# Substitutions in a nanobody directed at a DUF2653 domain-containing protein

The target was a DUF2653 domain-containing protein.

Target sequence: METIKISEQELINALCIYIAEKRQVGPEEVLVELMYDDDYGFSAEVEVNGRQQILIQANLIEALRLLLDREYNVNPFAARLQLELDDEEGIYALAKFNNSDD

Starting nanobody, numbered sequentially along its chain: EVQVVESGGGLVQPGGSLRLSCAASGFSLSTKKYMLGWYRQAPGNQHERVALIFGSSTTYYPDSVKGRFTISRDNAKNTGYLQMNSLKSEDTAVYYCAAAPFDGEDPSYWGQGTQVTVSS

Modelled complex:
């Protein structure tokens, strides 16, 4: 099994790009803060042009699949995606693949 | 209709304290579907989040207010609070409460704001 580790900064950047495309703005116009709660799970606060909203885990996963497709050039649906929280690394993601021969 | 209304702002000396209130209507603070946040804006600046609370009571604060500001809620009164201690002139701003739907789609609902002025 091969694993790609997606850092907190990469996840933030992926969310900026994901929201920028949905809102038809530049990625630099998107502010993102990642969050975690035992009951709510992983989420993010995003702000574009003074309008704030909360992204839920499904949105974060969608942004991660976009990142895998565009930046890593892998089949984004072949990965199991896991969001993680670590005291030192913050909120990051793992993309886990089965390494089977073709 | 989802609404939040702030109150409790005013003039205070440096080192003083204020408690802001955020009265919610159109939703219940005890549900998982909404979070509350406090934001502030000084003239010429963008909004700054100063506190956020999940329905579970998990809180977030920026370093600029950590240890001085405390967000809380009273589900029986459907009201959120921001306790502000050790106030500084830099805390002078209009303070807004926002109710944030936890749905990945809808924008947050903002109140009208309440002025806090920290001055001698």
């Amino acid at each position: 099994m091969e694993t790609i580790k997606i850092s907190e900064q990469e996840l933030i950047n992926a969310l900026c790009i994901y929201i920028a495309e949905k809102r038809q703005v530049g990625p630099e116009e998107v502010l993102v803060e990642l969050m975690y709660d035992d009951d709510y799970g992983f989420s993010a606060e995003v702000e574009v042009n003074g309008r704030q909203q909360i992204l839920i885990q499904a949105n974060l996963i969608e942004a991660l699949r976009l990142l895998l497709d565009r930046e890593y050039n892998v089949n984004p649906f072949a990965a199991r995606l896991q969001l993680e929280l670590d005291d030192e690394e913050g909120i990051y993601a793992l993309a886990k693949f089965n390494n089977s021969d073709d | 209709e989802v609404q939040v209304v702030e109150s409790g702002g005013g003039l205070v000396q440096p080192g003083g304290s204020l408690r802001l209130s955020c009265a919610a209507s159109g939703f219940s603070l005890s549900t998982k579907k909404y979070m509350l946040g406090w934001y502030r804006q000084a003239p010429g600046n963008q909004h700054e989040r100063v506190a956020l609370i999940f329905g579970s009571s998990t809180t977030y604060y920026p370093d600029s207010v950590k240890g001085r500001f405390t967000i809380s809620r009273d589900n029986a009164k459907n009201t959120g609070y921001l306790q502000m201690n050790s106030l500084k002139s830099e805390d002078t701003a209009v303070y807004y409460c926002a109710a944030a739907p936890f749905d990945g789609e809808d924008p947050s609902y903002w109140g009208q704001g309440t002025q806090v002025t920290v001055s001698s």

All structures and binding outcomes described here were predicted from computed complexes, and none was measured.

## 1. Histidine in place of Thr58

The binder's Thr58, in CDR2, made a hydrogen bond to target Asp37. Our calculations indicated that histidine in its place disfavored complex formation, so the starting design remained the incumbent. His58 kept the bond and also lay against target Asp37 and Asp38. These contacts did not explain the decline, although the ring may have fitted less comfortably than the compact threonine.

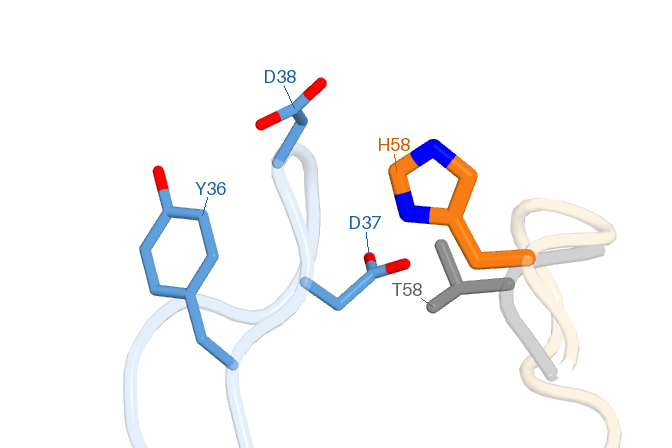
Histidine (orange) in place of Thr58 (gray), with target Tyr36, Asp37 and Asp38 in blue. Only one of the repeated predictions is pictured each time, with dashes for its possible hydrogen bonds; the text follows the consensus of the predictions, so the two can differ.

## 2. Aspartate in place of Pro101

Pro101, in CDR3, only grazed target Ile54. When aspartate was introduced, the prediction was much looser binding. No reliable arrangement of the complex emerged, so new contacts could not be assigned. Proline restricts its own backbone, and its value here probably lay in shaping the loop.

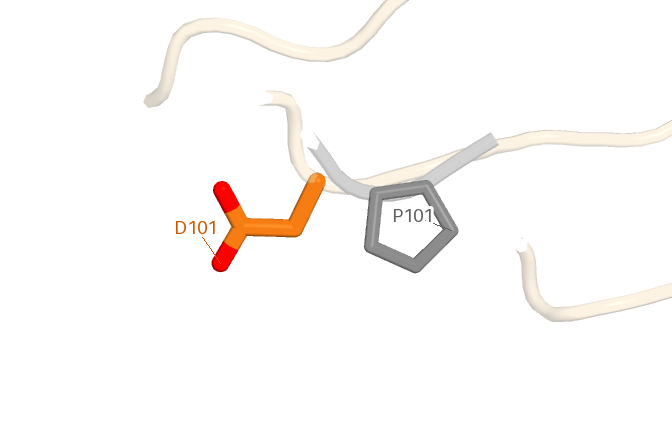
Aspartate in place of Pro101, with no target residue near enough to be drawn.

## 3. Leucine in place of Gly104

The backbone of Gly104, in CDR3, formed hydrogen bonds with target Gln53 and the main chain of target Ile54. Predicted binding by the leucine variant trailed far behind that of the incumbent. The variant could not be placed on the target with confidence. So close an approach between backbones may have left little room for a side chain.

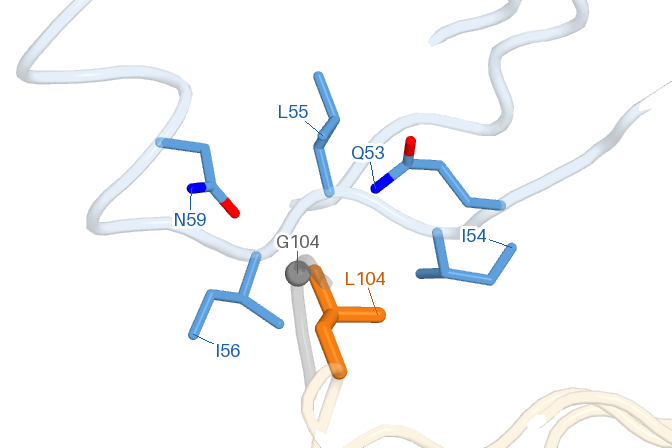
Leucine in place of Gly104, overlaid on the incumbent's pose, with target Gln53, Ile54, Leu55, Ile56 and Asn59.

## 4. Phenylalanine in place of Gly104

This design put an aromatic residue at the same glycine, the partner of target Gln53 and Ile54. Calculations indicated that it strongly disfavored complex formation. Again the binding geometry was uncertain. The agreement between aliphatic and aromatic substitutions suggested that the loop relied on glycine's small size or its unusual backbone freedom.

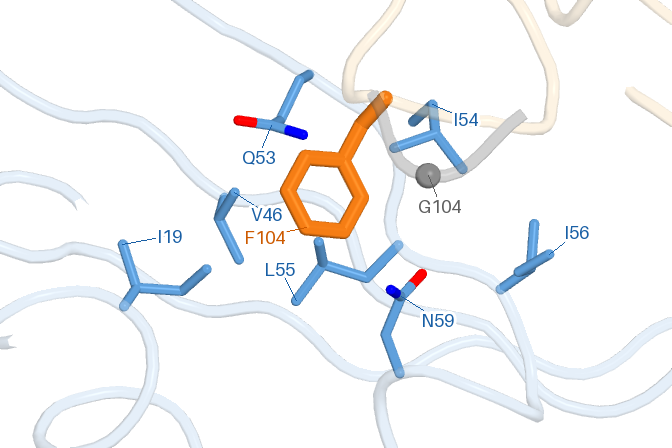
Phenylalanine in place of Gly104, overlaid on the incumbent's pose, with target residues including Gln53, Ile54, Leu55 and Ile56.

## 5. Leucine in place of Pro107

Pro107, in CDR3, made only glancing contact with target Arg51, Gln52 and Gln53. Introducing leucine gave tighter predicted binding, and this design became the incumbent. Leu107 rested against target Arg51, to which the backbone of binder Ser108 also gained a hydrogen bond. Leucine probably benefited from reaching the arginine, whose hydrocarbon stem can support nonpolar packing despite its charged tip.

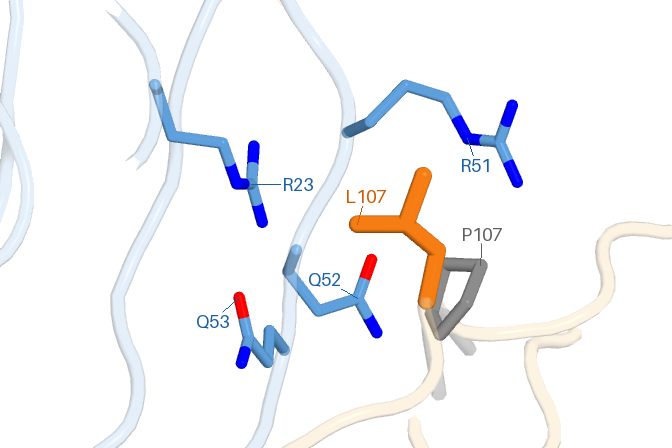
Leucine in place of Pro107, with target Arg23, Arg51, Gln52 and Gln53.

## 6. Valine in place of Pro101

Valine replaced the CDR3 proline that brushed target Ile54. Modelled binding by this variant fell far short of the incumbent's. No dependable pose was obtained. Since a small nonpolar residue served no better than aspartate in preserving the complex, loss of the proline ring was a likelier cause than charge.

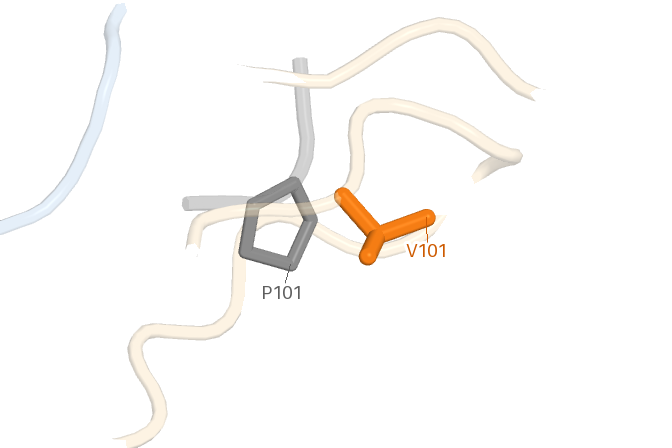
Valine in place of Pro101, overlaid on the incumbent's pose, with no target residue near enough to be drawn.

## 7. Leucine in place of Met35 and serine in place of Asp106

The binder's Met35, in CDR1, lay against the target's own Met35 and Ile54, while Asp106, in CDR3, scarcely reached target Gln53. Our calculations indicated that leucine and serine together strongly favored complex formation, and both joined Leu107 in the incumbent.

Leu35 retained target Ile54 and exchanged target Met35 for Tyr40, while Ser106 only skirted target Gln52 and Gln53. Backbone hydrogen bonds from binder Glu105 to target Gln53 and from binder Ser108 to target Arg51 were lost. Leucine may have fitted the nonpolar patch better, and removing aspartate may have eased repulsion from an acidic target, but the two contributions could not be separated.

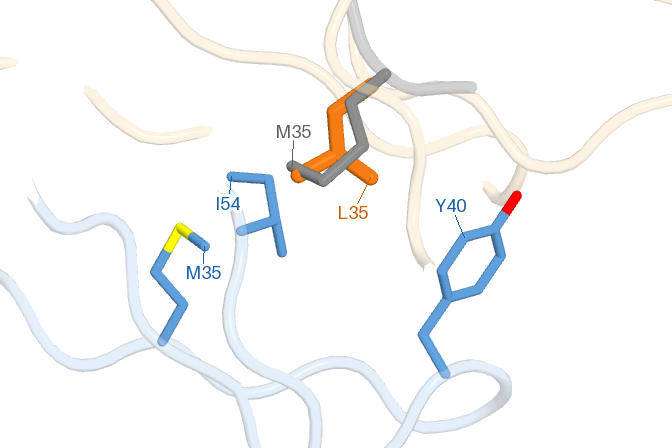
Leucine in place of binder Met35, with target Met35, Tyr40 and Ile54.

## 8. Tyrosine in place of Thr58

In the incumbent, Thr58 both touched and hydrogen-bonded to target Asp37. With tyrosine introduced, much looser binding was predicted. Tyr58 left Asp37 for target Met35, with which binder Leu52 and Tyr60 lost contact. Tyr60 met target Glu33 instead, and binder Ser56 parted from target Asp39. The large ring apparently displaced its neighbors, consistent with a preference for a compact residue here.

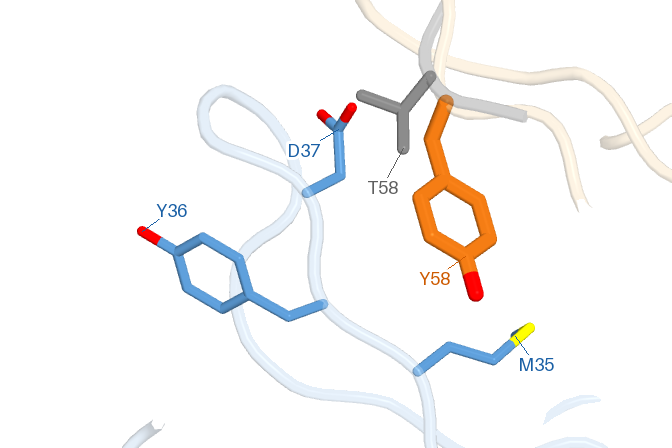
Tyrosine in place of Thr58, with target Met35, Tyr36 and Asp37.

## 9. Leucine in place of Tyr60

Tyr60, in CDR2, leaned on target Met35 and hydrogen-bonded to the backbone of target Tyr36. Computed binding by the leucine variant trailed that of the incumbent. Leu60 preserved the methionine contact but had no hydroxyl to offer, and the missing hydrogen bond was the likely cost.

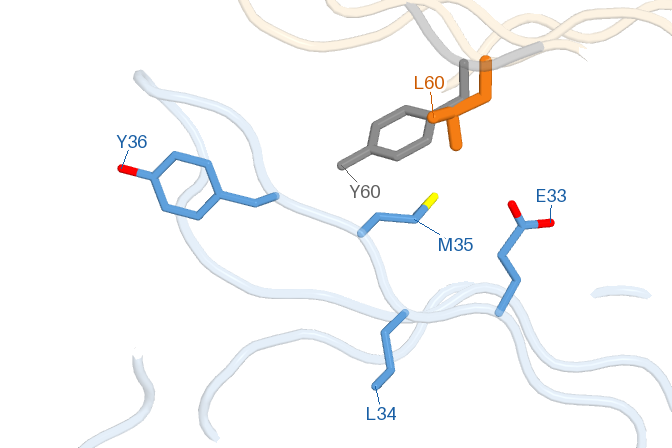
Leucine in place of Tyr60, with target Glu33, Leu34, Met35 and Tyr36.

## 10. Arginine in place of Phe54

Phe54, in CDR2, nestled among target Met35, Asp37 and Tyr40. According to our calculations, arginine there strongly disfavored complex formation. Arg54 still touched Asp37 and Tyr40, adding a salt bridge to the former and hydrogen bonds to target Ser43 and the backbone of target Gly41. However, it lost target Met35, binder Leu35 lost target Ile54, and binder Ser56 lost its bond to Asp37. The new polar interactions apparently could not repay the disrupted packing and the cost of drawing a charged group out of water.

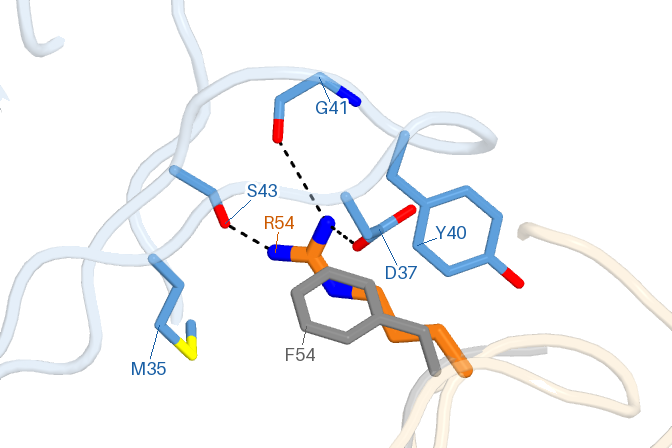
Arginine in place of Phe54, with target Met35, Asp37, Tyr40, Gly41 and Ser43.

## 11. Tyrosine in place of Leu35

The binder's Leu35 contacted target Tyr40 and Ile54. When tyrosine was introduced, modelled binding became far looser. Tyr35 kept Ile54 and both touched and hydrogen-bonded to target Glu45, but gave up Tyr40. The bonds from binder Tyr39 to target Gln52 and binder Gly55 to target Tyr40 disappeared, as did the contact of binder Leu52 with target Met35. Although binder Ser56 and Trp110 gained hydrogen bonds, the widespread rearrangement suggested that tyrosine was too large for the site.

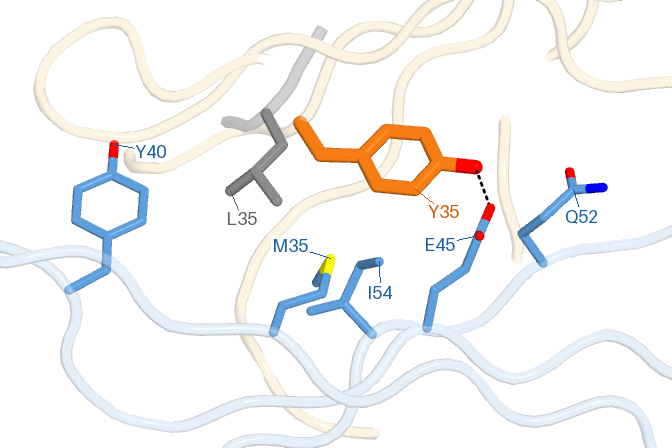
Tyrosine in place of Leu35, with target Met35, Tyr40, Glu45, Gln52 and Ile54.

## 12. Isoleucine in place of Lys33

Lys33, in CDR1, lay alongside target Tyr40. Predicted binding by the isoleucine variant lagged far behind the incumbent's. Ile33 touched the same tyrosine, so the contacts offered no explanation. Loss of a positive charge near an acidic surface was one possibility, and strain from a β-branched residue in the loop was another.

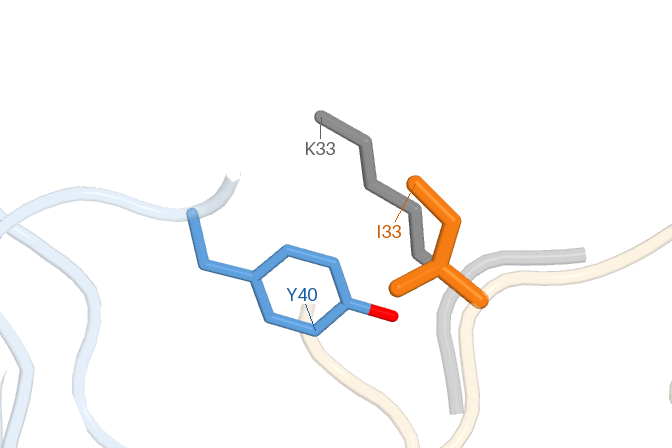
Isoleucine in place of Lys33, with target Tyr40.

## 13. Lysine in place of Ala100

Ala100, in CDR3, touched target Ile54. Our calculations indicated that lysine in its place favored complex formation, and it was carried forward with Leu35, Ser106 and Leu107. Lys100 kept Ile54, lay against target Glu45 in a salt bridge, and hydrogen-bonded to target Gln52. Binder Arg49 ceased to pack against Glu45 but retained its salt bridge. Lysine seemed suited to this boundary, offering a hydrocarbon chain to the isoleucine and a charged tip to the polar residues beyond.

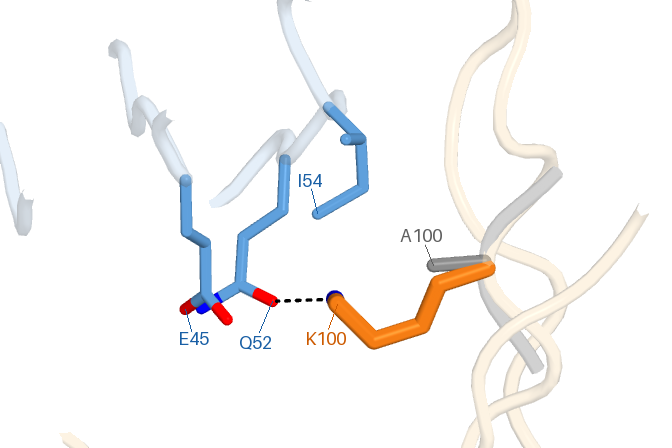
Lysine in place of Ala100, with target Glu45, Gln52 and Ile54.

## 14. Tyrosine in place of Asp103

Asp103, in CDR3, had only marginal contact with target Ile54 and Ile56. Introducing tyrosine led to much looser predicted binding. The complex had no well-defined geometry from which to read a cause. Like binder Pro101, the aspartate may have supported the loop shape that presented Phe102 and Gly104 to the target.

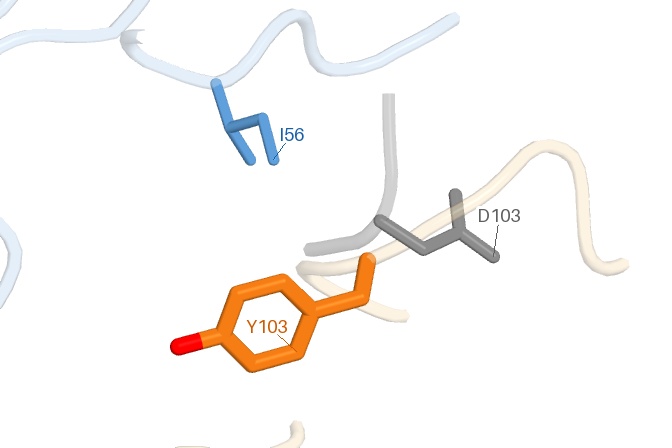
Tyrosine in place of Asp103, with target Ile56.

## 15. Arginine in place of Ser56

Ser56, in CDR2, hydrogen-bonded to target Asp37 and touched target Asp39. Computed binding by the arginine variant resembled that of the incumbent, and serine was retained. Arg56 made no persistent contact with the target. Either the serine's interactions were worth little, or diffuse attraction to the nearby aspartates offset their loss.

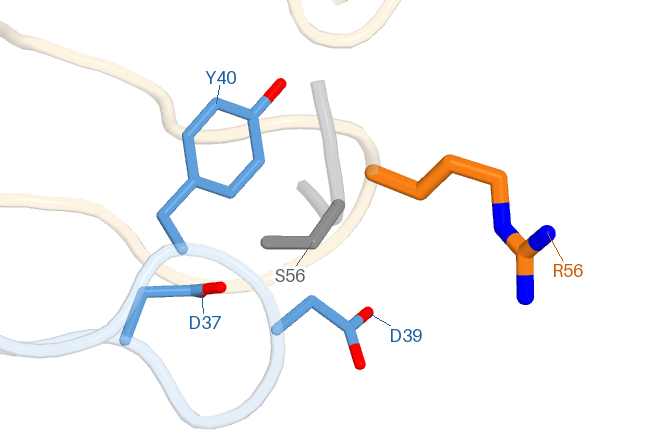
Arginine in place of Ser56, with target Asp37, Asp39 and Tyr40.

## 16. Proline in place of Phe54 and asparagine in place of Ser56

In CDR2, Phe54 contacted target Met35, Asp37 and Tyr40, while Ser56 engaged target Asp37 and Asp39. Calculations indicated that the paired substitutions strongly disfavored complex formation. Pro54 packed only against Asp37, and Asn56 hydrogen-bonded to Asp39. Target Tyr40 gained bonds to the backbones of binder Pro54 and Tyr34 but lost that to Gly55. Farther away, binder Tyr39 and Trp110 lost their packing against target Glu45 and Gln52, respectively. Removal of the aromatic ring was a plausible cause, as in design 10, though neither substitution was tested alone.

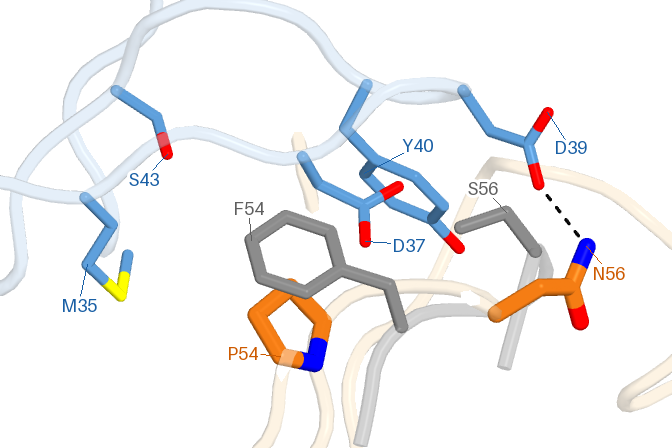
Proline in place of Phe54 and asparagine in place of Ser56, with target Met35, Asp37, Asp39, Tyr40 and Ser43.

## The best design and the target's preferences

Design 13 was the best overall, carrying Leu35, Lys100, Ser106 and Leu107. Its interface was modelled with confidence, and its predicted binding far surpassed that of the starting nanobody.

Final sequence: EVQVVESGGGLVQPGGSLRLSCAASGFSLSTKKYLLGWYRQAPGNQHERVALIFGSSTTYYPDSVKGRFTISRDNAKNTGYLQMNSLKSEDTAVYYCAAKPFDGESLSYWGQGTQVTVSS

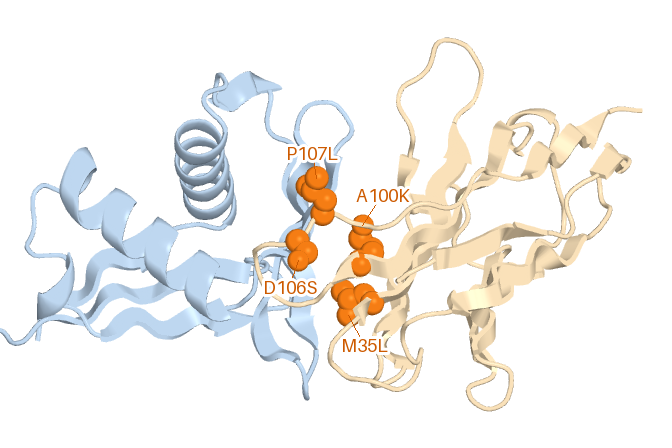
The final complex, with the target in pale blue, the binder in pale orange and the side chains that differ from the start as orange spheres.

The predictions favored nonpolar coverage of target Met35, Tyr40, Ile54 and Ile56, supplied by the binder's aromatic Phe54 and Phe102 and aliphatic Leu35 and Leu52. Beside this patch, they preferred a compact hydrogen-bonding threonine at binder position 58, a tyrosine at 60 to reach the target backbone, and a leucine at 107 against target Arg51. Lysine was preferred at binder positions 33 and 100, the latter joining framework Tyr39 and Arg49 around target Glu45. Binder Gly104 and Ser108 paired with the target's main chain, while position 56 tolerated arginine without benefit.

The predictions argued against replacing binder Pro101, Asp103 or Gly104, putting bulky rings at 35 or 58, or removing the ring at 54. Added hydrogen bonds did not rescue designs that disturbed the existing packing, and slight contact with the target did not make a loop residue safe to change.